Designing a minibinder for a Knr4/Smi1-like protein

The target is a Knr4/Smi1-like domain-containing protein from Bacillales.

Target sequence: MYKAKCTFNPPASEEEIHDFEKQTGFLIPPDYKAFLKITNGCRLFDDITFGGEIELYSLKQIIELNEHYERYEGCYNIAYISQDNIVINSEYYSQNKRNYLFWKSCIESFEEAEPLESNFELWLDRFVVSQGAKFWWWSIYTAENYYRLS

Starting binder: MTDEELKAEARSGEAETIAISLAFLEYLQEELEVYDLDDPDATDEERQEVLEYFREVRDEYVEEYVFND

A model of the two together, with the target as the first chain:
């Protein structure tokens, strides 16, 4: 057990959201947009003694980081979590595939990302309930167990 | 954003699920210690038990503090 801290940026403005979509061509799913309208990026579960390795990126950071990836299905990296990334596949969402989140190692390409079988709001709930654990690595996180973790 | 601002967003229904998650996150940091469920010594059974406990704590928090405050 440890003491942790979260730090929240100000909400994304309508202009920031519009500019992201215009500049990138990426669709922002409504549940993720709701998050951005509350906070444009945050640090979660930072260990107050040793620092944190959990960051959900601001829109500006997403744009800057995505310049280093080969484009694939409108994917964009929204988070860094202890050497992993959380990825939105915006083409999945545009095709009415509600489970549009993927995860990958930070050194992997978007094409190598694996499905989380989740949208952002369900992922965030699971992440908070697990207190920032990388639950997608666990043996109990299987297709059979997905709903037990929600 | 403050606890009261998050609770207001949750009650409005526009960002209800997200706002609830973030309000509970603030509650966890201030009122409860954080468990390291990625500890390699943690068993699957321990992980499941802690997850079920915090799911119950989250549900109780929502009932008592977001919608009955």
């Amino acid at each position: 057990m440890y003491k942790a801290k979260c730090t929240f940026n100000p909400p994304a403005s309508e202009e920031e959201i519009h500019d992201f979509e215009k500049q990138t061509g990426f669709l922002i799913p409504p549940d993720y947009k709701a998050f951005l309208k509350i906070t444009n990026g945050c640090r979660l579960f930072d260990d107050i003694t040793f620092g944190g390795e959990i960051e959900l990126y601001s829109l500006k950071q997403i744009i800057e980081l995505n310049e280093h990836y080969e484009r694939y299905e409108g994917c964009y990296n929204i988070a860094y979590i202890s050497q992993d990334n959380i990825v939105i596949n915006s083409e999945y969402y545009s095709q009415n595939k509600r489970n549009y989140l993927f995860w990958k190692s930070c050194i992997e390409s978007f094409e190598e990302a694996e499905p989380l079988e989740s949208n952002f709001e369900l992922w965030l709930d699971r992440f908070v309930v697990s207190q920032g654990a990388k639950f997608w690595w666990w043996s109990i996180y299987t297709a059979e167990n997905y709903y037990r973790l929600s | 954003m403050t606890d009261e601002e998050l609770k207001a967003e949750a009650r409005s229904g526009e960002a209800e699920t997200i706002a609830i998650s973030l309000a509970f996150l603030e509650y966890l940091q201030e009122e409860l210690e954080v468990y390291d469920l990625d500890d390699p010594d943690a068993t699957d059974e321990e992980r499941q038990e802690v997850l079920e406990y915090f799911r119950e704590v989250r549900d109780e928090y929502v009932e008592e503090y977001v919608f009955n405050d």

Every structure and outcome here comes from computational prediction of the interface, not from measurement.

What happens with E to F at position 26, where the binder's second helix rests on target F8? The prediction is essentially unchanged, and the mutation is not kept. Phenylalanine meets the same F8, while binder L22 loses touch with target L124. Pairing aromatic rings here seems to offer no advantage.

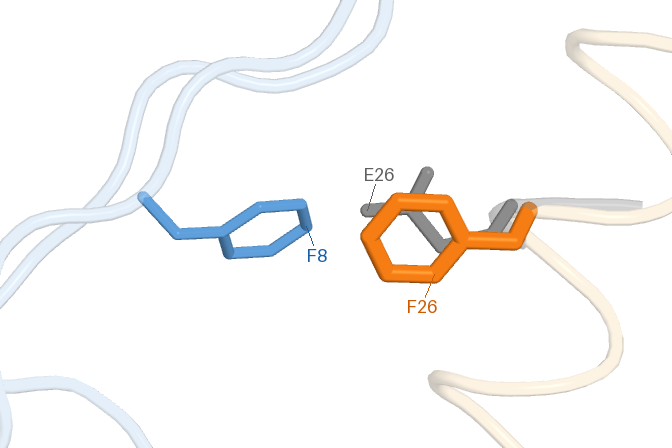
E to F at position 26 beside target F8, with the old side chain gray, the new one orange and target residues blue. Only one of the repeated predictions is pictured each time, with dashes for its possible hydrogen bonds; the discussion ignores those that don't recur across predictions.

What about L to P at position 22, D to A at 36 and D to G at 38? Binder L22 lies against target F35, I38 and L124. In the binder's loop, D36 has no steady partner, but D38 hydrogen bonds to target W138 and the K134 backbone. The predicted loss is large, and the binder cannot be placed reliably. Proline probably disrupts the helix, and glycine has no side chain for hydrogen bonding, though their effects cannot be separated.

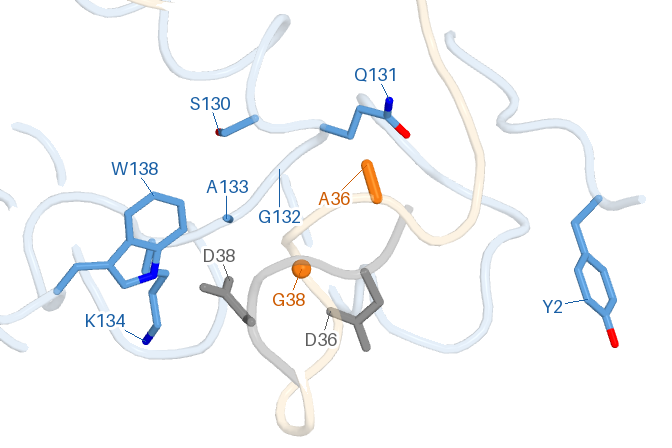
D to G at position 38 and D to A at 36, near target Y2, K134 and W138.

Does L to M at position 51 matter, in a third-helix spot touching target V129, S130, W138 and L149? The design comes out level with the start. Methionine holds only V129 and S130, while binder E14 gains a hydrogen bond to the target's D31 backbone, which may compensate.

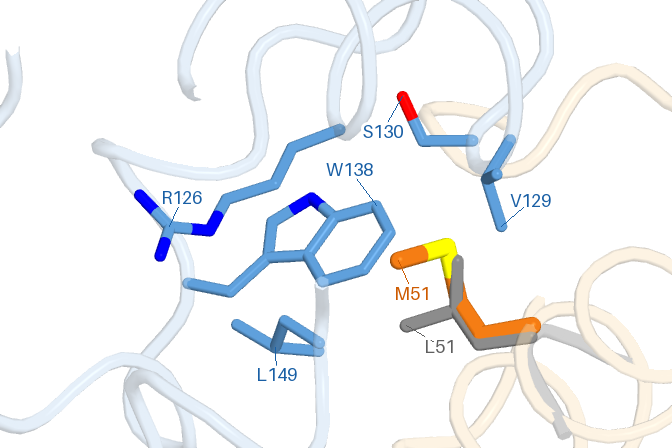
L to M at position 51, with target V129, S130, W138 and L149.

And L to M at position 25, nestled among target C6, F8, L44, F45 and V128? The calculation has no real preference, so leucine stays. Methionine reaches the same residues, suggesting that this hydrophobic pocket accepts either shape.

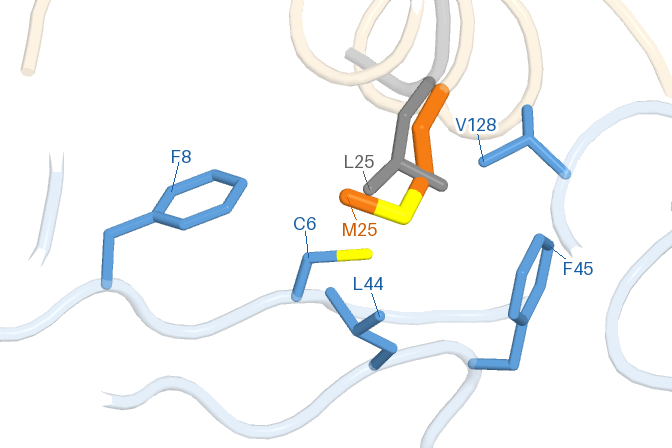
L to M at position 25 among target C6, F8, L44, F45 and V128.

What follows from E to R at position 26, E to P at 33 and V to D at 34? Binder E26 touches target F8, and E33 target M1. Binder V34 pairs its backbone with target Y2 and contacts A4, F45 and Q131. The modelled interface is about as good as before. Arginine keeps F8, proline grazes Y2, and aspartate leans on Y2 without the backbone bond, so that bond appears dispensable.

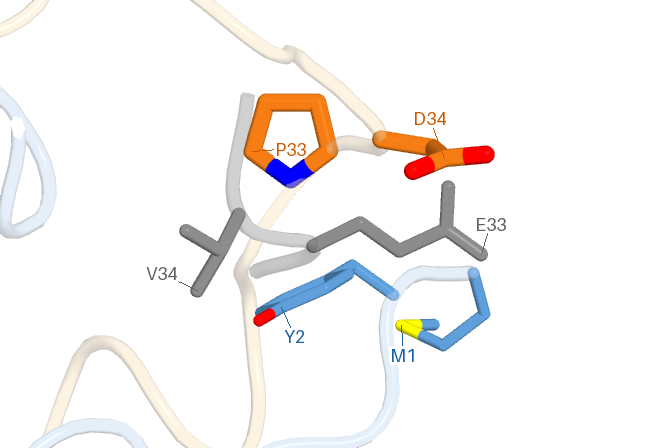
V to D at position 34 and E to P at 33 near target M1 and Y2, with the old binder overlaid on the new pose.

How about E to P at position 33 and V to E at 34, altering the same loop contacts, plus Y to R at 53, which has no steady partner? Again the prediction hardly moves, and the start remains the best design so far. The new loop residues only brush the target, and binder R53 stays free. Binder R55 gains a salt bridge to target D125, perhaps offsetting lost packing along the second helix.

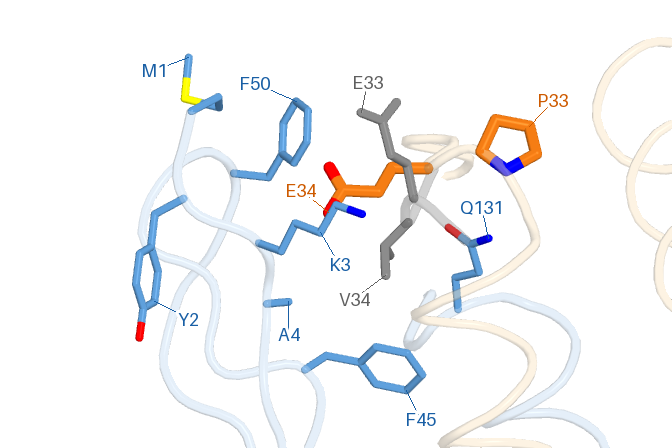
V to E at position 34 and E to P at 33, near target K3, A4 and Q131.

What does T to E at position 17 do, right against target E121? The modelled interface improves, and this becomes the best design so far. The glutamate still touches E121, bringing like charges together, so local chemistry does not explain the gain. Binder R55 now bridges to target D125 and meets V129, which may help, although that bridge also appears in the previous design without a net benefit.

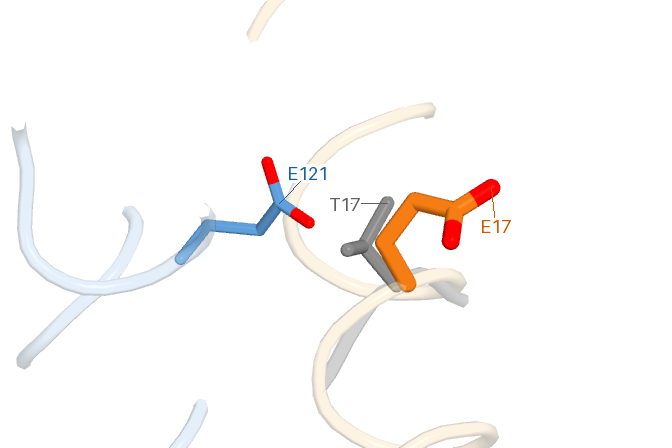
T to E at position 17 beside target E121.

With binder E17 in place, what of L to E at position 22, Q to I at 29 and V to I at 34? Binder L22 covers target F35, I38 and L124, while Q29 and V34 bond to the backbones of target K5 and Y2, respectively. This design comes out far behind in the prediction. The binder shifts, its E22 and I34 find no steady partners, and its I29 only skims the surface. Placing a charge against a hydrophobic patch is one plausible cause.

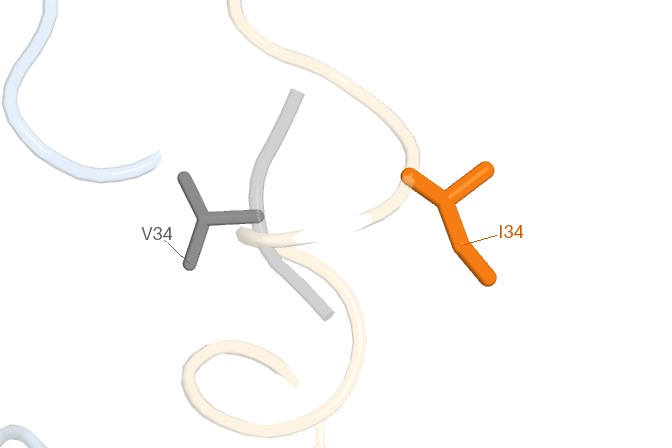
V to I at position 34, with the old binder overlaid on the new pose and no target residue near enough to draw.

How does the third helix respond to Q to M at position 48, F to Y at 54 and R to V at 55? Binder Q48 grazes target I140, F54 touches target V129 and Q131, and R55 bridges to target D125. The result is a predicted loss. Methionine settles on I140 and tyrosine keeps Q131, but valine hardly reaches the target. The missing salt bridge is a likely contributor.

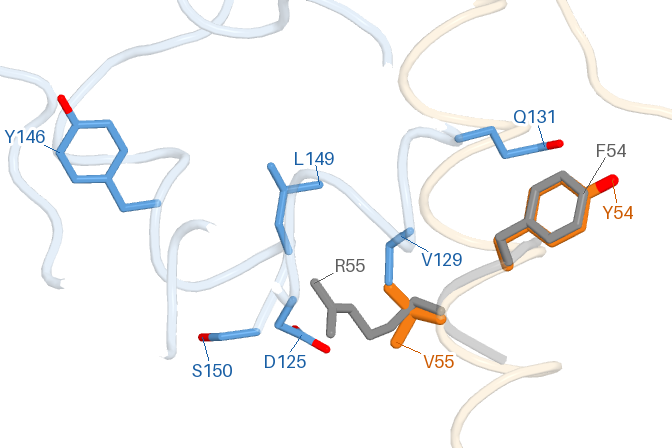
R to V at position 55 and F to Y at 54, near target D125, V129 and Q131.

What about S to Y at position 21, where serine sits against target L124? The calculation strongly disfavors it. Tyrosine hydrogen bonds to target E121 and touches L124 and D125, yet binder L22 loses L124, and binder R55 loses both D125 and V129. The ring probably crowds a tight space, making its own contacts at its neighbors' expense.

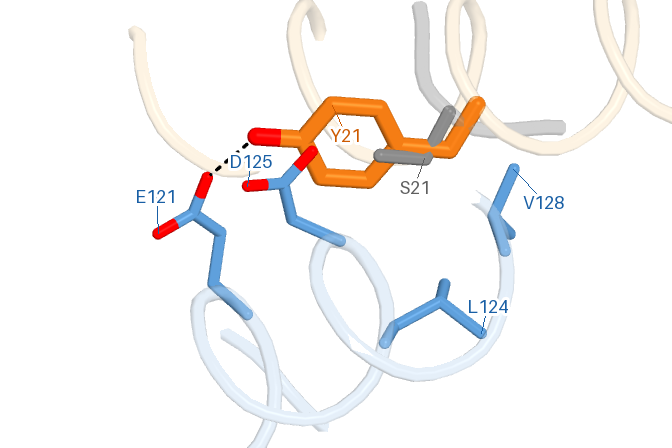
S to Y at position 21, with target E121, L124, D125 and V128.

What comes of E to M at position 9, V to Q at 34 and F to Y at 54? Binder E9, in the first helix, has no steady contact, V34 pairs with target Y2, and F54 touches target V129 and Q131. The design is expected to be a stronger binder, and all three mutations carry forward. Binder M9 lands on target I38, joined by binder M1, L6 and I18, while Q34 and Y54 make only glancing contact. The hydrophobic cluster seems the likeliest reason, though it is not tested alone.

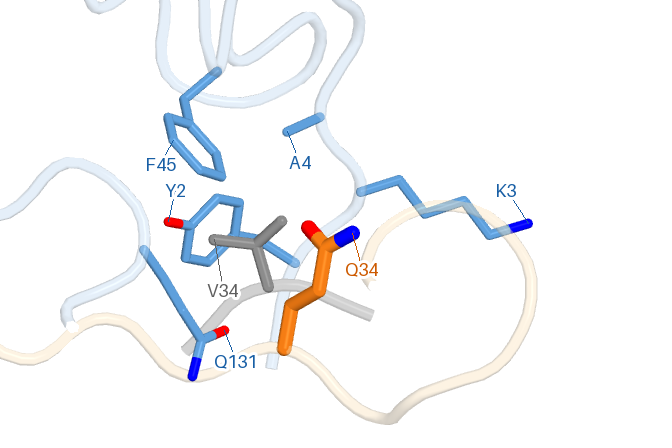
V to Q at position 34, near target Y2, K3, A4 and Q131.

How do I to Y at position 18, D to I at 38 and L to F at 51 fare? Binder I18 sits among target F35, I38, F120, E121 and L124. Binder D38 bonds to target K134 and W138, and binder L51 rests on target V129, S130 and W138. The predicted loss is large, with no dependable placement of the binder. The rings may be too bulky, and isoleucine cannot replace aspartate's side-chain hydrogen bonds, but no single cause is isolated.

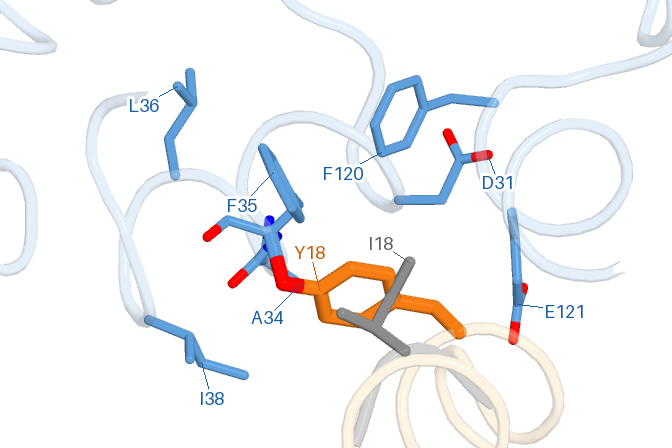
I to Y at position 18, near target F35, I38, F120 and E121.

What if the mutations are I to E at position 18, L to V at 25 and Y to I at 35? Binder I18 occupies that same pocket, L25 meets target C6, F45 and V128, and Y35 bonds through its backbone to target Q131. The modelled interface deteriorates. Isoleucine preserves that bond, but valine loses C6, and glutamate gives up much of the packing while approaching target D31 and E121. Repulsion and poorer hydrophobic cover may both contribute.

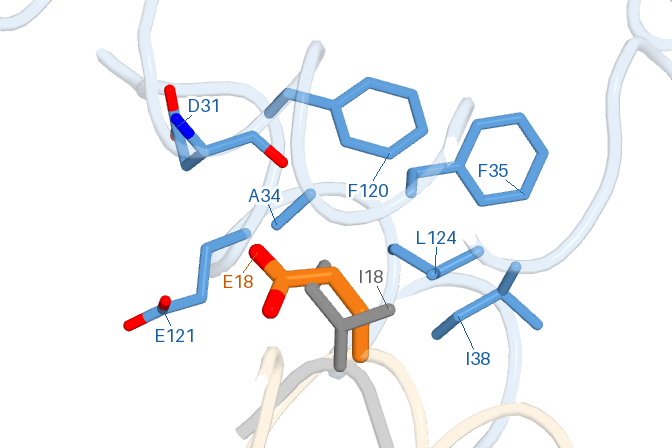
I to E at position 18, near target D31, F35 and E121.

What do S to N at position 21 and D to L at 36 bring? In the best design so far, binder S21 touches target L124, and D36 target Y2. This design is expected to be a much weaker binder. Asparagine meets target V128 instead, leucine finds no steady partner, and hydrogen bonds to target A4 and Q131 disappear. Crowding at position 21 would fit the earlier tyrosine result, though the loop mutation could also be responsible.

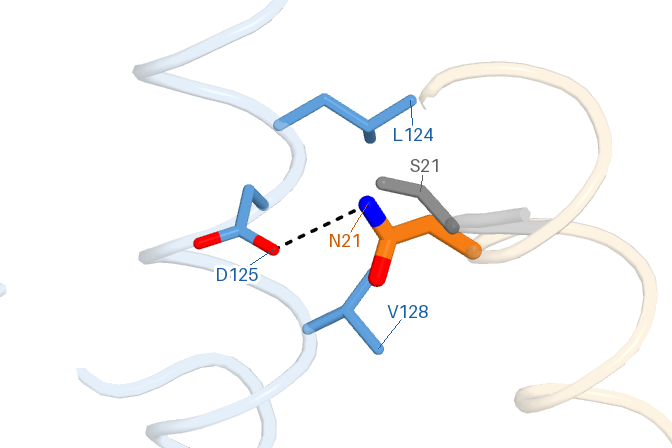
S to N at position 21, with target L124, D125 and V128.

What about A to L at position 23 and Q to M at 29, both in the second helix? Binder A23 has no steady contact, while Q29 touches target C6 and bonds to the A4 backbone. The design comes out ahead in the prediction, and both mutations are kept. Leucine has no partner either, but methionine spreads across target A4, K5, C6 and F45. Broader packing may outweigh the lost hydrogen bond, although the pair leaves the credit uncertain.

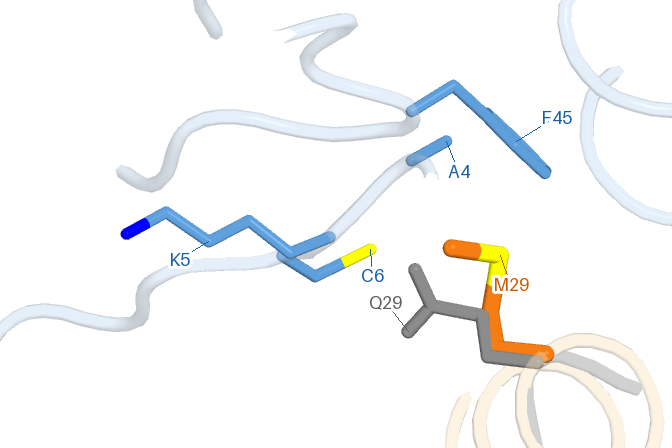
Q to M at position 29, with target A4, K5, C6 and F45.

What follows from S to Y at position 21, Q to Y at 34 and D to L at 44? Binder S21 meets target L124, Q34 grazes target A4 and Q131, and D44 bonds to target S139 beside I140. The modelled interface deteriorates sharply. Binder Y21 presses on target E121, L124 and D125, Y34 reaches target Y2 and Q131, and L44 lacks a steady partner. Bulk at position 21 is again a suspect, along with the lost bond.

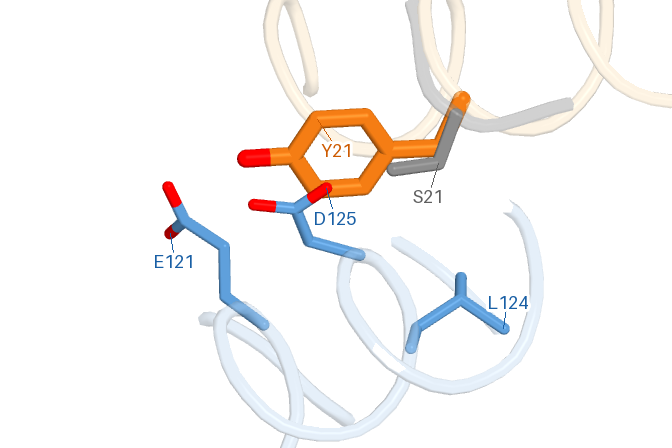
S to Y at position 21, with target E121, L124 and D125.

And Y to N at position 35 with R to M at 55? Binder Y35 bonds through its backbone to target Q131, while R55 bridges to target D125 and touches V129. The calculation disfavors the pair. Asparagine still bonds to Q131, and methionine keeps V129 but cannot form a salt bridge. As with valine earlier, losing the positive charge probably matters.

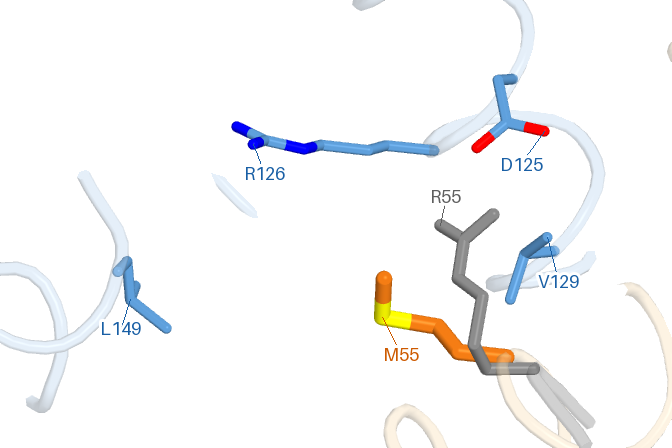
R to M at position 55, near target D125 and V129.

What happens with D to E at position 3, E to P at 33 and Q to R at 48? Binder D3 has no steady contact, and E33 and Q48 only brush target Q131 and I140, respectively. The prediction is about even, and none is kept. Arginine settles against I140, while glutamate stays free and proline skims the surface. These positions seem peripheral.

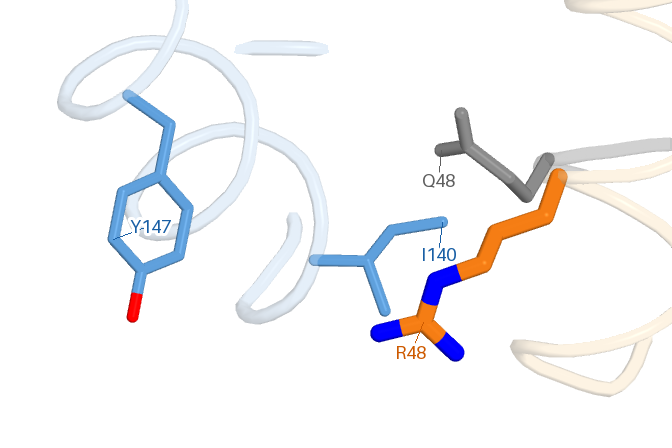
Q to R at position 48, with target I140 and Y147.

What of M to L at position 9 and M to Q at 29? Binder M9 lies on target I38, and M29 covers target A4, K5, C6 and F45. There is no clear predicted gain or loss, so both methionines stay. Leucine keeps I38, while glutamine retains only C6. Either leucine compensates, or methionine's wider reach at position 29 matters less than its contacts suggest.

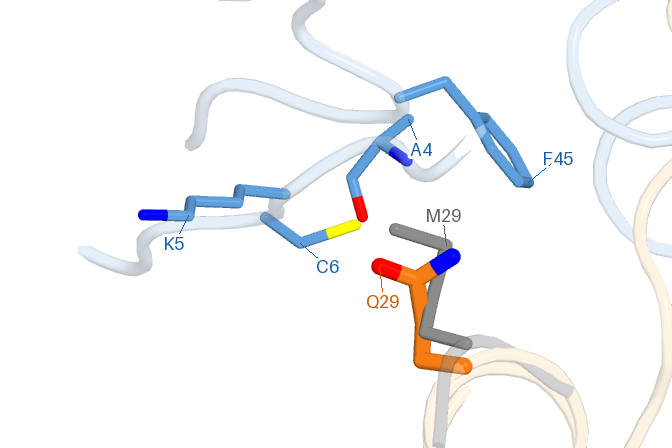
M to Q at position 29, with target A4, K5, C6 and F45.

The best design overall comes out far ahead of the start, with a confidently predicted interface. It carries E to M at position 9, T to E at 17, A to L at 23, Q to M at 29, V to Q at 34 and F to Y at 54.

Final binder: MTDEELKAMARSGEAEEIAISLLFLEYLMEELEQYDLDDPDATDEERQEVLEYYREVRDEYVEEYVFND

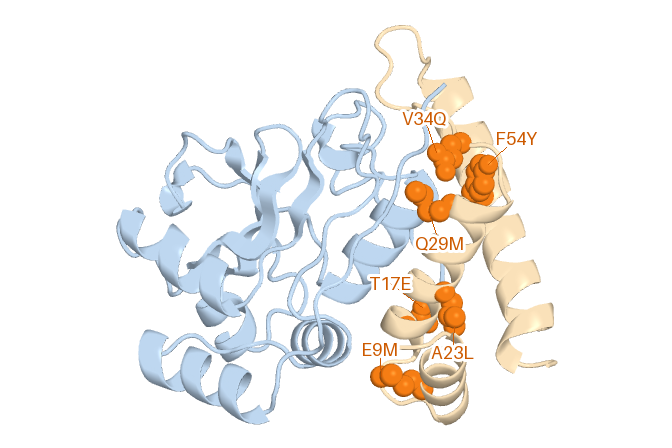
The final complex, with the target pale blue, the binder pale orange and the mutated side chains as orange spheres.

The predictions favor a binder with a hydrophobic face on its second helix: I18 and L22 over the patch around target F35 and I38, and leucine or methionine at position 25 against target C6, F45 and V128. Methionine or leucine at position 9 adds cover on target I38, while position 29 accepts methionine or glutamine. Small serine is preferred at position 21, and glutamate beats threonine at 17 for reasons that remain unclear.

Beyond that helix, the favored designs keep binder L51 against target V129 and W138, along with several polar anchors: binder D38 to target K134 and W138, binder D44 to target S139, and binder R55 and R58 to target D125. Positions 26, 33 and 34 appear tolerant. The calculation disfavors tyrosine at position 21 and, with the caveat that these mutations come in combinations, designs with asparagine at 21, glutamate or tyrosine at 18, glutamate or proline at 22, or the loss of binder D38, D44 or R55.